Case Study: A Minibinder Against an Aldo/Keto Reductase

The target is an aldo/keto reductase from Brachybacterium; the sequence shown may be one domain of it.

Target sequence: MREEGLVRAIGVGSKDSAVLTRAVRTGLLDLVMVSWRYTLLEQPAAEELLPACQHHDVAVVAVSVFNSGILARPEPPDDATYEYGQAPVAMLERAREIAAIAGDHGVELPDLAIQFPLLHPAIRSVVLGMRTAAQVRSNIERMSTPVPPEVWEQIDVR

Starting minibinder, the first template: SKMIIFYVNANNPNLKEILEEYEEVKEEMKKKGLKLGIMIRPVPVEDDEDFTFPDDFVFELYL

The two are predicted to dock like this:
Amino acid sequence: MREEGLVRAIGVGSKDSAVLTRAVRTGLLDLVMVSWRYTLLEQPAAEELLPACQHHDVAVVAVSVFNSGILARPEPPDDATYEYGQAPVAMLERAREIAAIAGDHGVELPDLAIQFPLLHPAIRSVVLGMRTAAQVRSNIERMSTPVPPEVWEQIDVR
Amino acid sequence: SKMIIFYVNANNPNLKEILEEYEEVKEEMKKKGLKLGIMIRPVPVEDDEDFTFPDDFVFELYL
């Protein structure tokens, strides 16, 4: 079915990594889209979903890599939201800690946010939203910004 | 290899400009080995810059 010519690929998208893991284990899927569960701030998808995708050769698309906007600017906003509510204080404090590390090395928080998911071998793509034509280029510039390896070591994400 | 997917709301007043810039950047990045795609959806999302899905969904792609 997935040979030369036209190929149909079947996928499931969700913010629930446990649901996605069960779907991947059926062996029927070619890809998944996961919202929120593999970002700079939290990585619960790494526990079961991503290993299952590697085992079953299922491609992963990371969606909402800015954690509802917490990671979208160099300094996280005070009124940030998460999962349709107010962001937990600990989550904001962690985002600010990462932003400070980035600044010390001449990069910005959103540079890390969009590059981080692609560091995982199971993740093949990220989805980046935009409102303006200038953001097409600025997103590419952020993706292309060299991040010193020490930054990844200092933030110690798993 | 890796791919970057852009998302834009179908009702975005800058849609034409976004698509024009996307096509230019797509060709530039192809030469550097970076594959780009774009999704255009009428889905009302909380933040156009940080797209997420409101519910679980199943989808098919033709490659």

Every structure and every outcome below was computed, not measured: the labels come from predicted interfaces, and no affinity was determined.

1. The first mutant carried F6I and F59M. Per the model, the pair probably did not alter affinity for the target, and the template stayed as it was. Binder Phe6, in strand 1, packed on target Leu128, Met130, Val136, Asn139 and Ile140; Ile6 kept only Met130 and Ile140. Binder Phe59, in strand 3, lay against target Gly11, Val12, Leu31 and Met33. Met59 gave up Leu31 but kept the others and the backbone pairing with Gly11. Both replacements were still hydrophobic, which may be why the lost contacts cost so little.

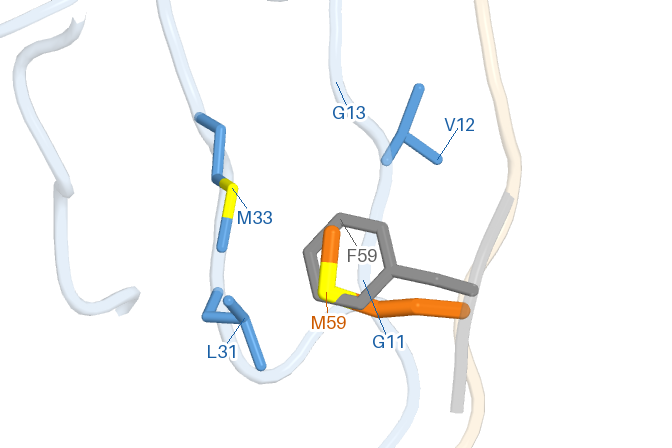
Close-up of F59M with target Gly11, Val12, Gly13, Leu31 and Met33; the old side chain is gray, the new one orange and the target's residues blue. The close-ups each come from a single predicted structure, whose polar contacts are dashed; only those that persist from model to model count as bonds in the text.

2. The next mutant combined L36Q and P54K. The way I see it, the two substitutions were a predicted non-event for binding, and the template was kept. Binder Leu36, in strand 2, packed on target Ile140, whereas Gln36 packed on target Met143. Binder Pro54, in a loop, only grazed target Lys15, and so did Lys54. Lysine beside lysine offers no charge attraction, but both positions had touched the target lightly, so there was probably little to lose.

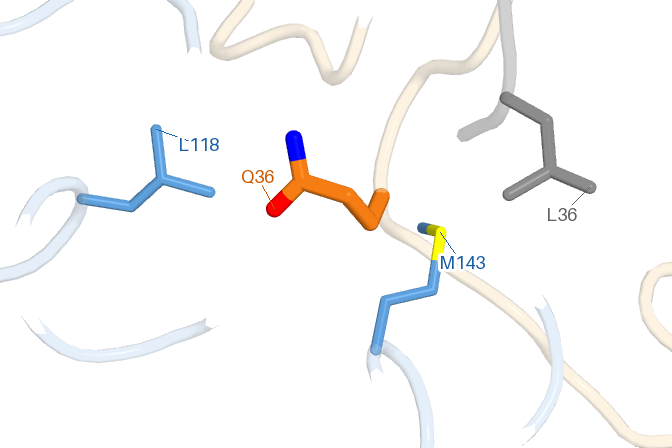
Close-up of L36Q with target Leu118 and Met143, the old binder laid onto the new pose.

3. D50F and Y62F came next. With both made, binding to the target was likely to be comparable, by prediction, and the template did not change. In its loop, the Asp50 side chain hydrogen-bonded to the backbone of target Phe66, Ser68 and Gly69. Phe50 lost those bonds but packed on the same three residues and on target Ala72. In strand 3, Phe62 packed on target Leu6 and Arg8 just as Tyr62 had, without the hydroxyl. Aromatic packing at position 50 may have offset the lost polar contacts.

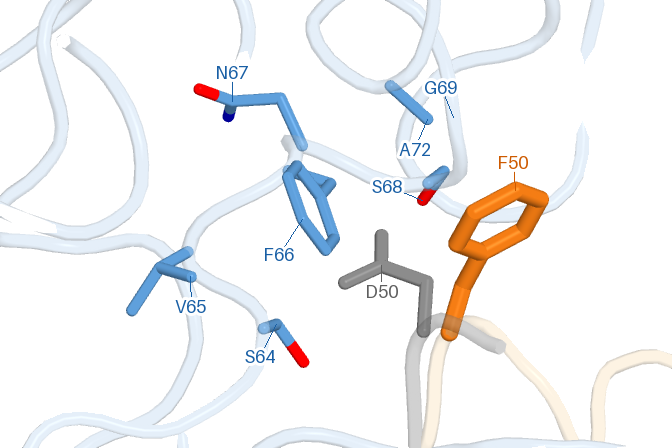
Close-up of D50F with target Ser64, Val65, Phe66, Asn67, Ser68, Gly69 and Ala72.

4. N14D and V58L were then tried together. Per the model, they probably did not alter affinity for the target, so the template remained. The side chain of binder Asn14, in a loop, had hydrogen-bonded to the backbone of target Arg131; Asp14 merely brushed that residue. In strand 3, Leu58 touched target Gly11 and Val12 as lightly as Val58 had. Aspartate's negative charge near a positive arginine may have made up for some of the lost hydrogen bond.

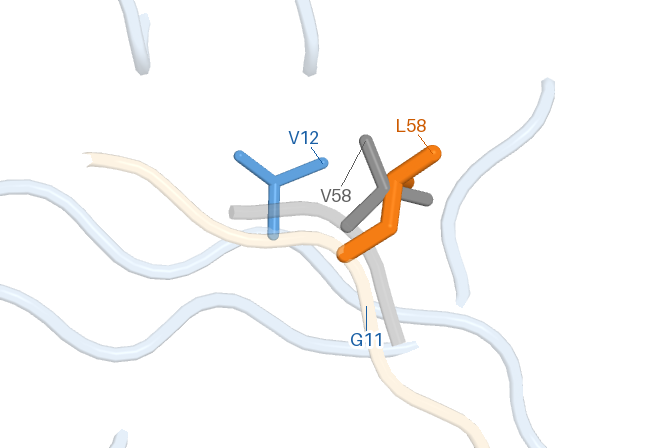
Close-up of V58L with target Gly11 and Val12.

5. The next mutant carried I5V and E49G. The way I see it, the pair was a predicted gain for binding, a plain one, and this mutant became the new template. In strand 1, Val5 kept the backbone pairing with target Val126 and Leu128 and the packing on Val127, but lost Ile5's contact with Ser125. In its loop, Gly49 kept the backbone pairing with target Gly129 while giving up Glu49's packing on Arg131 and Gln135 and its hydrogen bond to Gln135. Elsewhere, binder Ile18 now packed on Arg131 and Val25 on Ile140. Direct contacts were mostly lost, so they do not explain the improvement, and neither substitution can be credited alone.

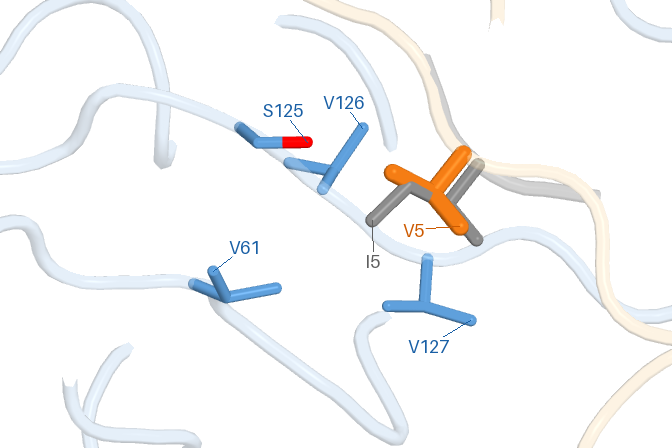
Close-up of I5V with target Val61, Ser125, Val126 and Val127.

6. E21R and E60Y were made on the new template. With both in place, predicted binding to the target was likely to be comparable, and the template held. Binder Glu21, in helix 1, formed a salt bridge with target Arg137; Arg21 put a like charge near it, though it still packed on Ala133 and Val136. In strand 3, Glu60 had a salt bridge with target Arg8, which Tyr60 exchanged for packing on Ile10. Binder Glu24 and Glu28 also paired with Arg137, so one lost partner there may have been affordable.

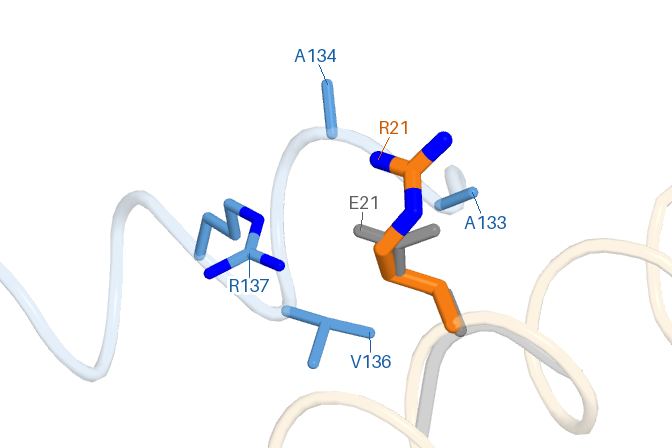
Close-up of E21R with target Ala133, Ala134, Val136 and Arg137.

7. F51P and T52V, neighbors in one loop, were changed together. Per the model, they probably did not alter affinity for the target, and the template was retained. Phe51 had packed on target Val63, Val127 and Gly129, with a backbone hydrogen bond to Ser64; Pro51 kept only Val63. The Thr52 side chain had hydrogen-bonded to target Ser35 and Ser64, and Val52, whose side chain cannot do so, held no steady contact. Binder Asp48 gained a hydrogen bond to the backbone of target Gly69, which may have softened the losses.

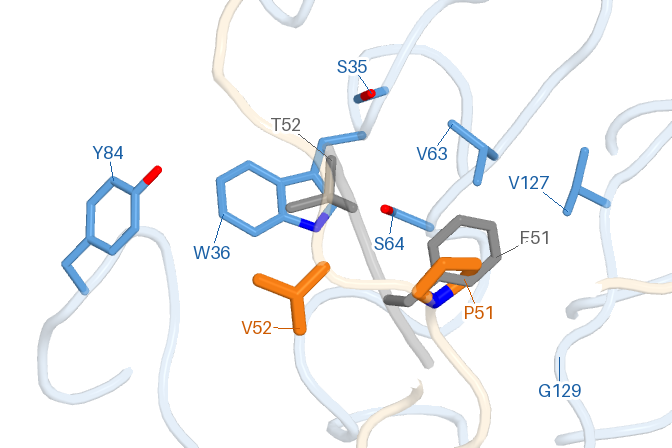
Close-up of F51P and T52V with target Ser35, Trp36, Val63, Ser64, Tyr84, Val127 and Gly129.

8. V5I and G49Q were paired in the next mutant. The way I see it, they were a predicted loss for binding, a plain one, and the template stood. In strand 1, Ile5 kept every contact of Val5 and added packing on target Val61 and Ser125. In the loop, Gln49 kept the backbone pairing with target Gly129 and added packing on Gln135. Binder Val45 lost its packing on Gly129 and Met130, but the contacts at the changed positions grew, so they do not account for the decline.

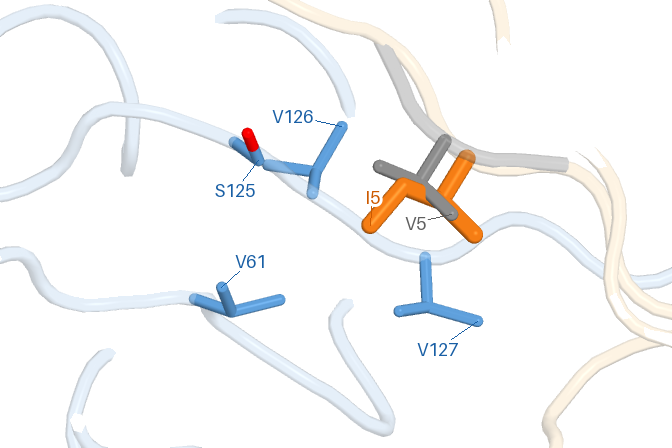
Close-up of V5I with target Val61, Ser125, Val126 and Val127.

9. F57K and F59Y altered two aromatic residues of strand 3. With both made, predicted binding to the target was likely to be comparable, and the template was unchanged. Phe57 had paired with the backbone of target Gly13 and packed on Gly13 and Met33; Lys57 kept only a backbone hydrogen bond, now to Ser14. Phe59 had paired with Gly11 and packed on Gly11, Val12, Leu31 and Met33. Tyr59 lost all of that and paired with Gly13 instead. The contacts do not show why so large a rearrangement made so little difference.

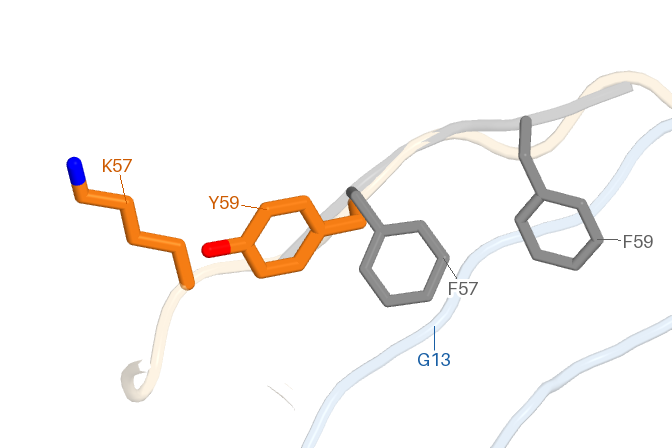
Close-up of F59Y and F57K with target Gly13, the old binder laid onto the new pose.

10. V5P and E21L followed. Per the model, the pair probably lowered affinity for the target, and by a large margin, so the template was kept. Val5 had paired along the backbone with target Val126 and Leu128, and Glu21 had held Arg137 by a salt bridge. In the mutant, the binder could not be placed on the target with any confidence, so no new contacts can be described. Proline suits a paired strand badly, which makes V5P the likelier cause, though E21L was not tested apart from it.

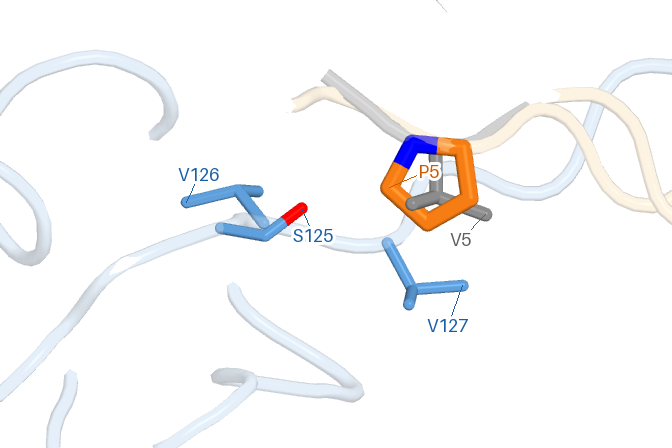
Close-up of V5P with target Ser125, Val126 and Val127.

11. The next mutant held E28R and Y62F. The way I see it, this was a predicted non-event for binding, and the template carried on. In helix 1, Glu28 had a salt bridge with target Arg137; Arg28 had no steady contact, and the neighboring Glu24 lost its salt bridge to the same arginine. In strand 3, Phe62 still packed on target Arg8 but no longer on Leu6. The charge pairs with Arg137 thus seem to add only modestly to the predicted result.

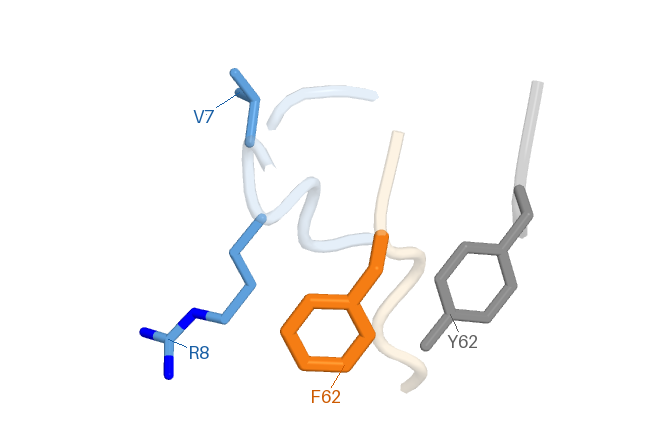
Close-up of Y62F with target Val7 and Arg8, the old binder laid onto the new pose.

12. D47N and E60Q each replaced an acid with its neutral amide. With both made, predicted binding to the target was likely to be comparable, and the template stayed. Loop residue Asp47 had a salt bridge with target Arg131, which became a hydrogen bond from Asn47; a backbone hydrogen bond to Gln135 was lost. In strand 3, Gln60 likewise exchanged Glu60's salt bridge with target Arg8 for a hydrogen bond and kept the packing. Polar contact with both arginines survived, which may be why losing the charge mattered little.

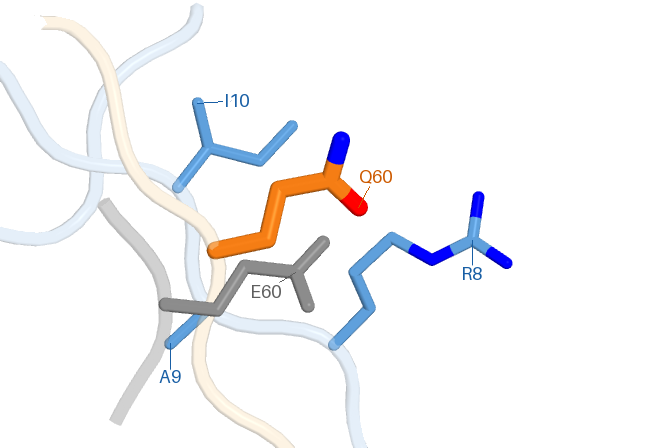
Close-up of E60Q with target Arg8, Ala9 and Ile10.

13. S1Q and V8Q were introduced near the two ends of the binder's first strand. Per the model, they probably lowered affinity for the target, again by a large margin, and the template was not replaced. Gln1, in the leading loop, grazed target Arg124 just as Ser1 had. Val8, in strand 1, had only brushed target Met130, while the Gln8 side chain hydrogen-bonded to that residue's backbone. A contact was gained and none was lost, so the interface does not explain the fall, and the two substitutions cannot be separated.

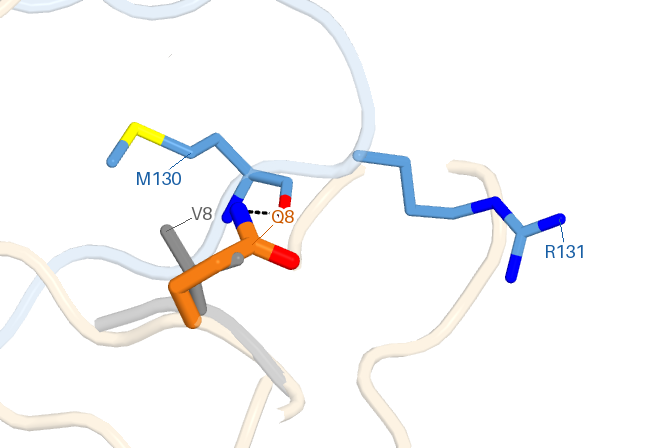
Close-up of V8Q with target Met130 and Arg131.

14. V5I returned, this time with E21P. The way I see it, the combination was a predicted non-event for binding, and the template was left alone. Ile5 kept the backbone pairing with target Val126 and Leu128 and packed on Ser125 as well as Val127. In helix 1, Pro21 still packed on target Ala133 and Val136 but lost the salt bridge and packing with Arg137. Since Ile5 was tolerated here beside Gly49, Gln49 may have contributed to the earlier loss, though that remains unproven.

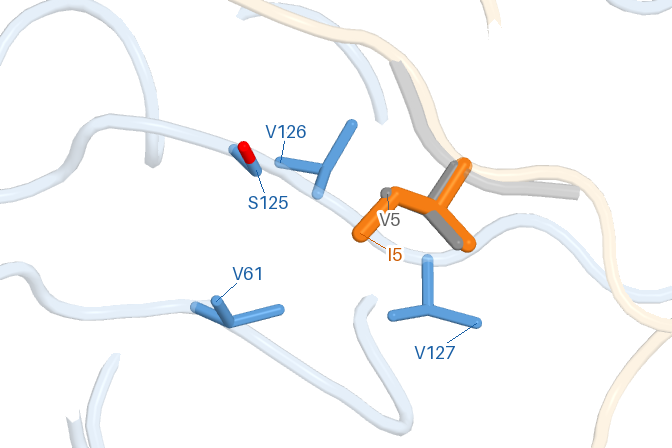
Close-up of V5I with target Val61, Ser125, Val126 and Val127.

15. I18V and E46P were tested next. With both made, predicted binding to the target was likely to be comparable, and the template persisted. Ile18, in helix 1, had packed on target Met130, Arg131 and Thr132; the smaller Val18 kept Met130 and Thr132. In a loop, Pro46 grazed target Arg131 as lightly as Glu46 had. Valine is still hydrophobic, which probably preserved most of what position 18 supplied.

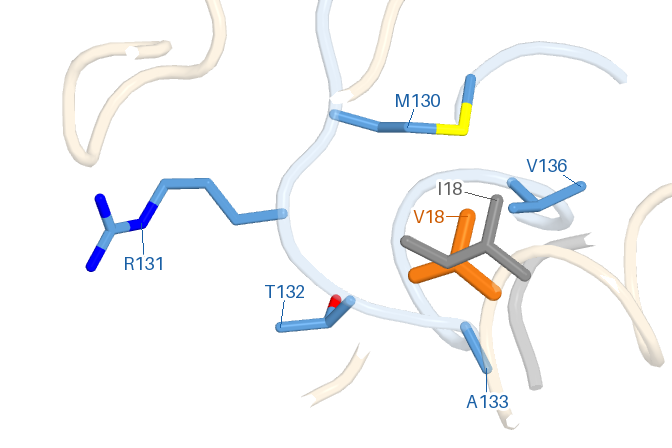
Close-up of I18V with target Met130, Arg131, Thr132, Ala133 and Val136.

16. F6W and L61I came together. Per the model, they probably lowered affinity for the target, a plain loss, and the template was kept. In strand 1, Trp6 packed on the same five target residues as Phe6: Leu128, Met130, Val136, Asn139 and Ile140. In strand 3, Ile61 kept Leu61's backbone pairing with target Ala9 and packing on Leu31. The contact lists barely moved. Tryptophan's extra bulk may have strained the site, but L61I was not tested separately.

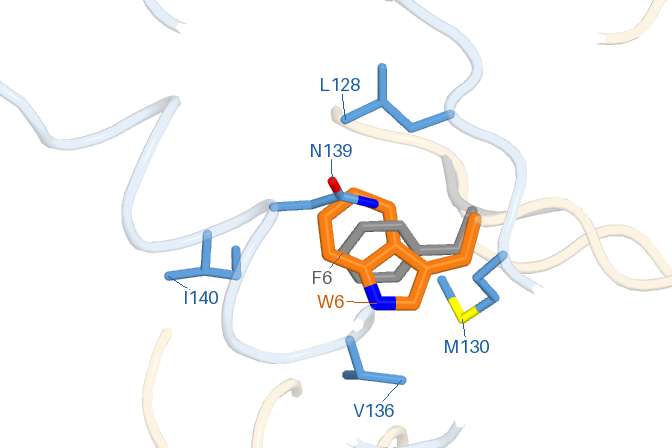
Close-up of F6W with target Leu128, Met130, Val136, Asn139 and Ile140.

17. E24R and E60N both removed a negative charge. The way I see it, they were a predicted non-event for binding, and the template went on unchanged. Glu24, in helix 1, had a salt bridge with target Arg137, which Arg24 merely grazed. In strand 3, Asn60 replaced Glu60's salt bridge with target Arg8 by a hydrogen bond and still packed there. With Glu21 and Glu28 unaltered in the sequence, the helix still offered negative charge near Arg137, which may have limited the cost.

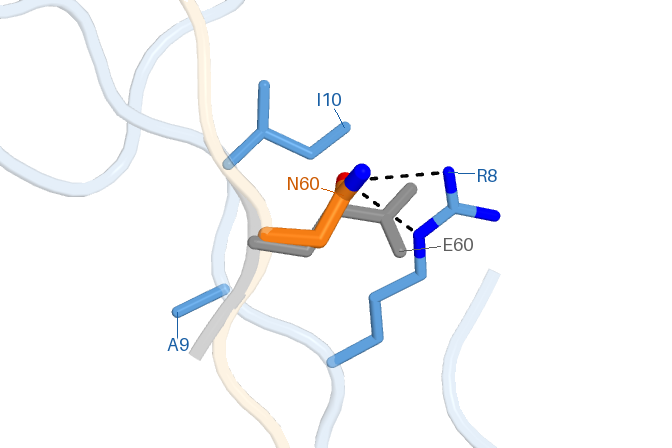
Close-up of E60N with target Arg8, Ala9 and Ile10.

18. I4T and F59Y were then combined. With both made, predicted binding to the target was likely to be poorer, by a plain margin, and the template stood. In strand 1, Thr4 packed on target Leu128 and Met143 as Ile4 had. In strand 3, Tyr59 kept all of Phe59's contacts with Gly11, Val12, Leu31 and Met33. F59Y had been neutral alongside F57K, so suspicion falls on I4T: threonine is more polar than isoleucine and may suit these hydrophobic neighbors less well.

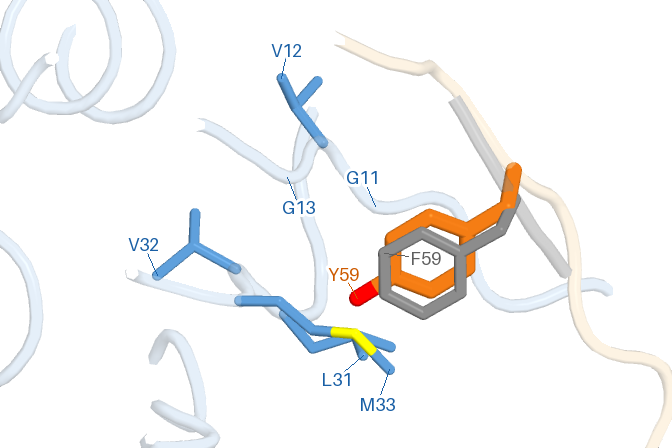
Close-up of F59Y with target Gly11, Val12, Gly13, Leu31, Val32 and Met33.

19. E46D was joined with F51P. Per the model, the pair probably boosted affinity for the target, a plain gain, and this mutant became the template. In its loop, Asp46 grazed target Arg131 as Glu46 had. Pro51 kept Phe51's packing on target Val63 but lost Val127, Gly129 and the backbone hydrogen bond to Ser64. Nearby, binder Asp48 gained a salt bridge with target Arg73, an attraction of opposite charges that may have helped. F51P had been neutral with T52V, and here Thr52 was intact, but no mutant isolates either substitution.

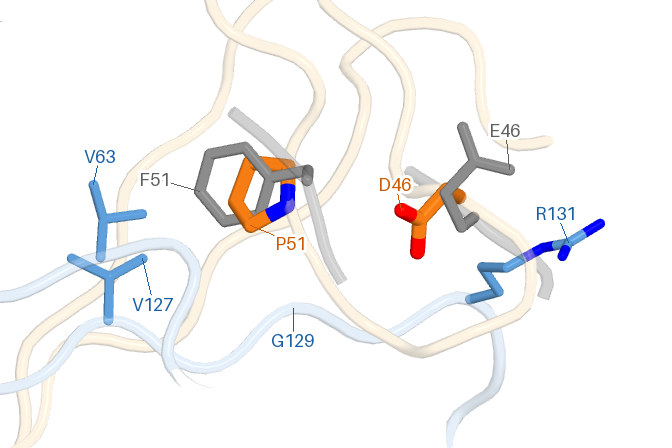
Close-up of F51P and E46D with target Val63, Val127, Gly129 and Arg131.

The last template was the best design overall, and it was predicted to be far better than the starting binder. It differed by I5V, E46D, E49G and F51P.

Final design: SKMIVFYVNANNPNLKEILEEYEEVKEEMKKKGLKLGIMIRPVPVDDDGDPTFPDDFVFELYL

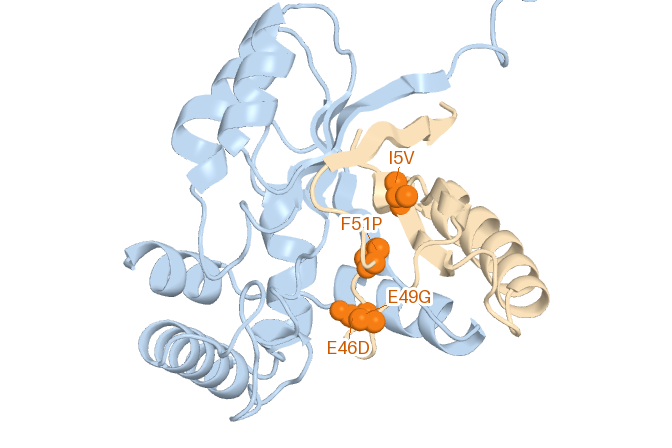
The whole final complex, target pale blue and binder pale orange, with the side chains that differ from the start shown as orange spheres.

What this target wants from a binder, as far as the predictions show, is first a well-formed strand 1. Position 5 pairs with the backbone of target Val126 and Leu128, and they favor a small aliphatic residue there: valine and isoleucine were both workable, while the mutant with proline failed badly. Position 4 faces target Leu128 and Met143 and probably needs to stay hydrophobic. Position 6 accepted phenylalanine or isoleucine, but tryptophan appeared in a poorer mutant. Valine at position 8 and serine at position 1 are best left alone, since changing both was very costly for reasons the contacts do not reveal.

Strand 3 was more forgiving. Phenylalanine, methionine and tyrosine at position 59 all appeared in neutral mutants, although tyrosine also appeared in a poorer one. Position 60, beside target Arg8, accepted glutamate, glutamine, asparagine and even tyrosine.

On helix 1, glutamates at positions 21, 24 and 28 suit target Arg137, yet each could be replaced without a predicted penalty in at least one pairing. They look helpful rather than essential, and removing all three was never tried. Position 18 calls for a hydrophobic side chain, with isoleucine and valine both acceptable.

In the loops, the predictions favor glycine at 49, proline at 51 with Thr52 kept, and aspartate at 46, though each of these came with a partner and its own share is unknown. Asp48 is worth keeping for its reach toward target Arg73. The chief things to avoid are proline in the paired part of strand 1, polar replacements along that strand, and the assumption that more contacts must mean a better predicted binder.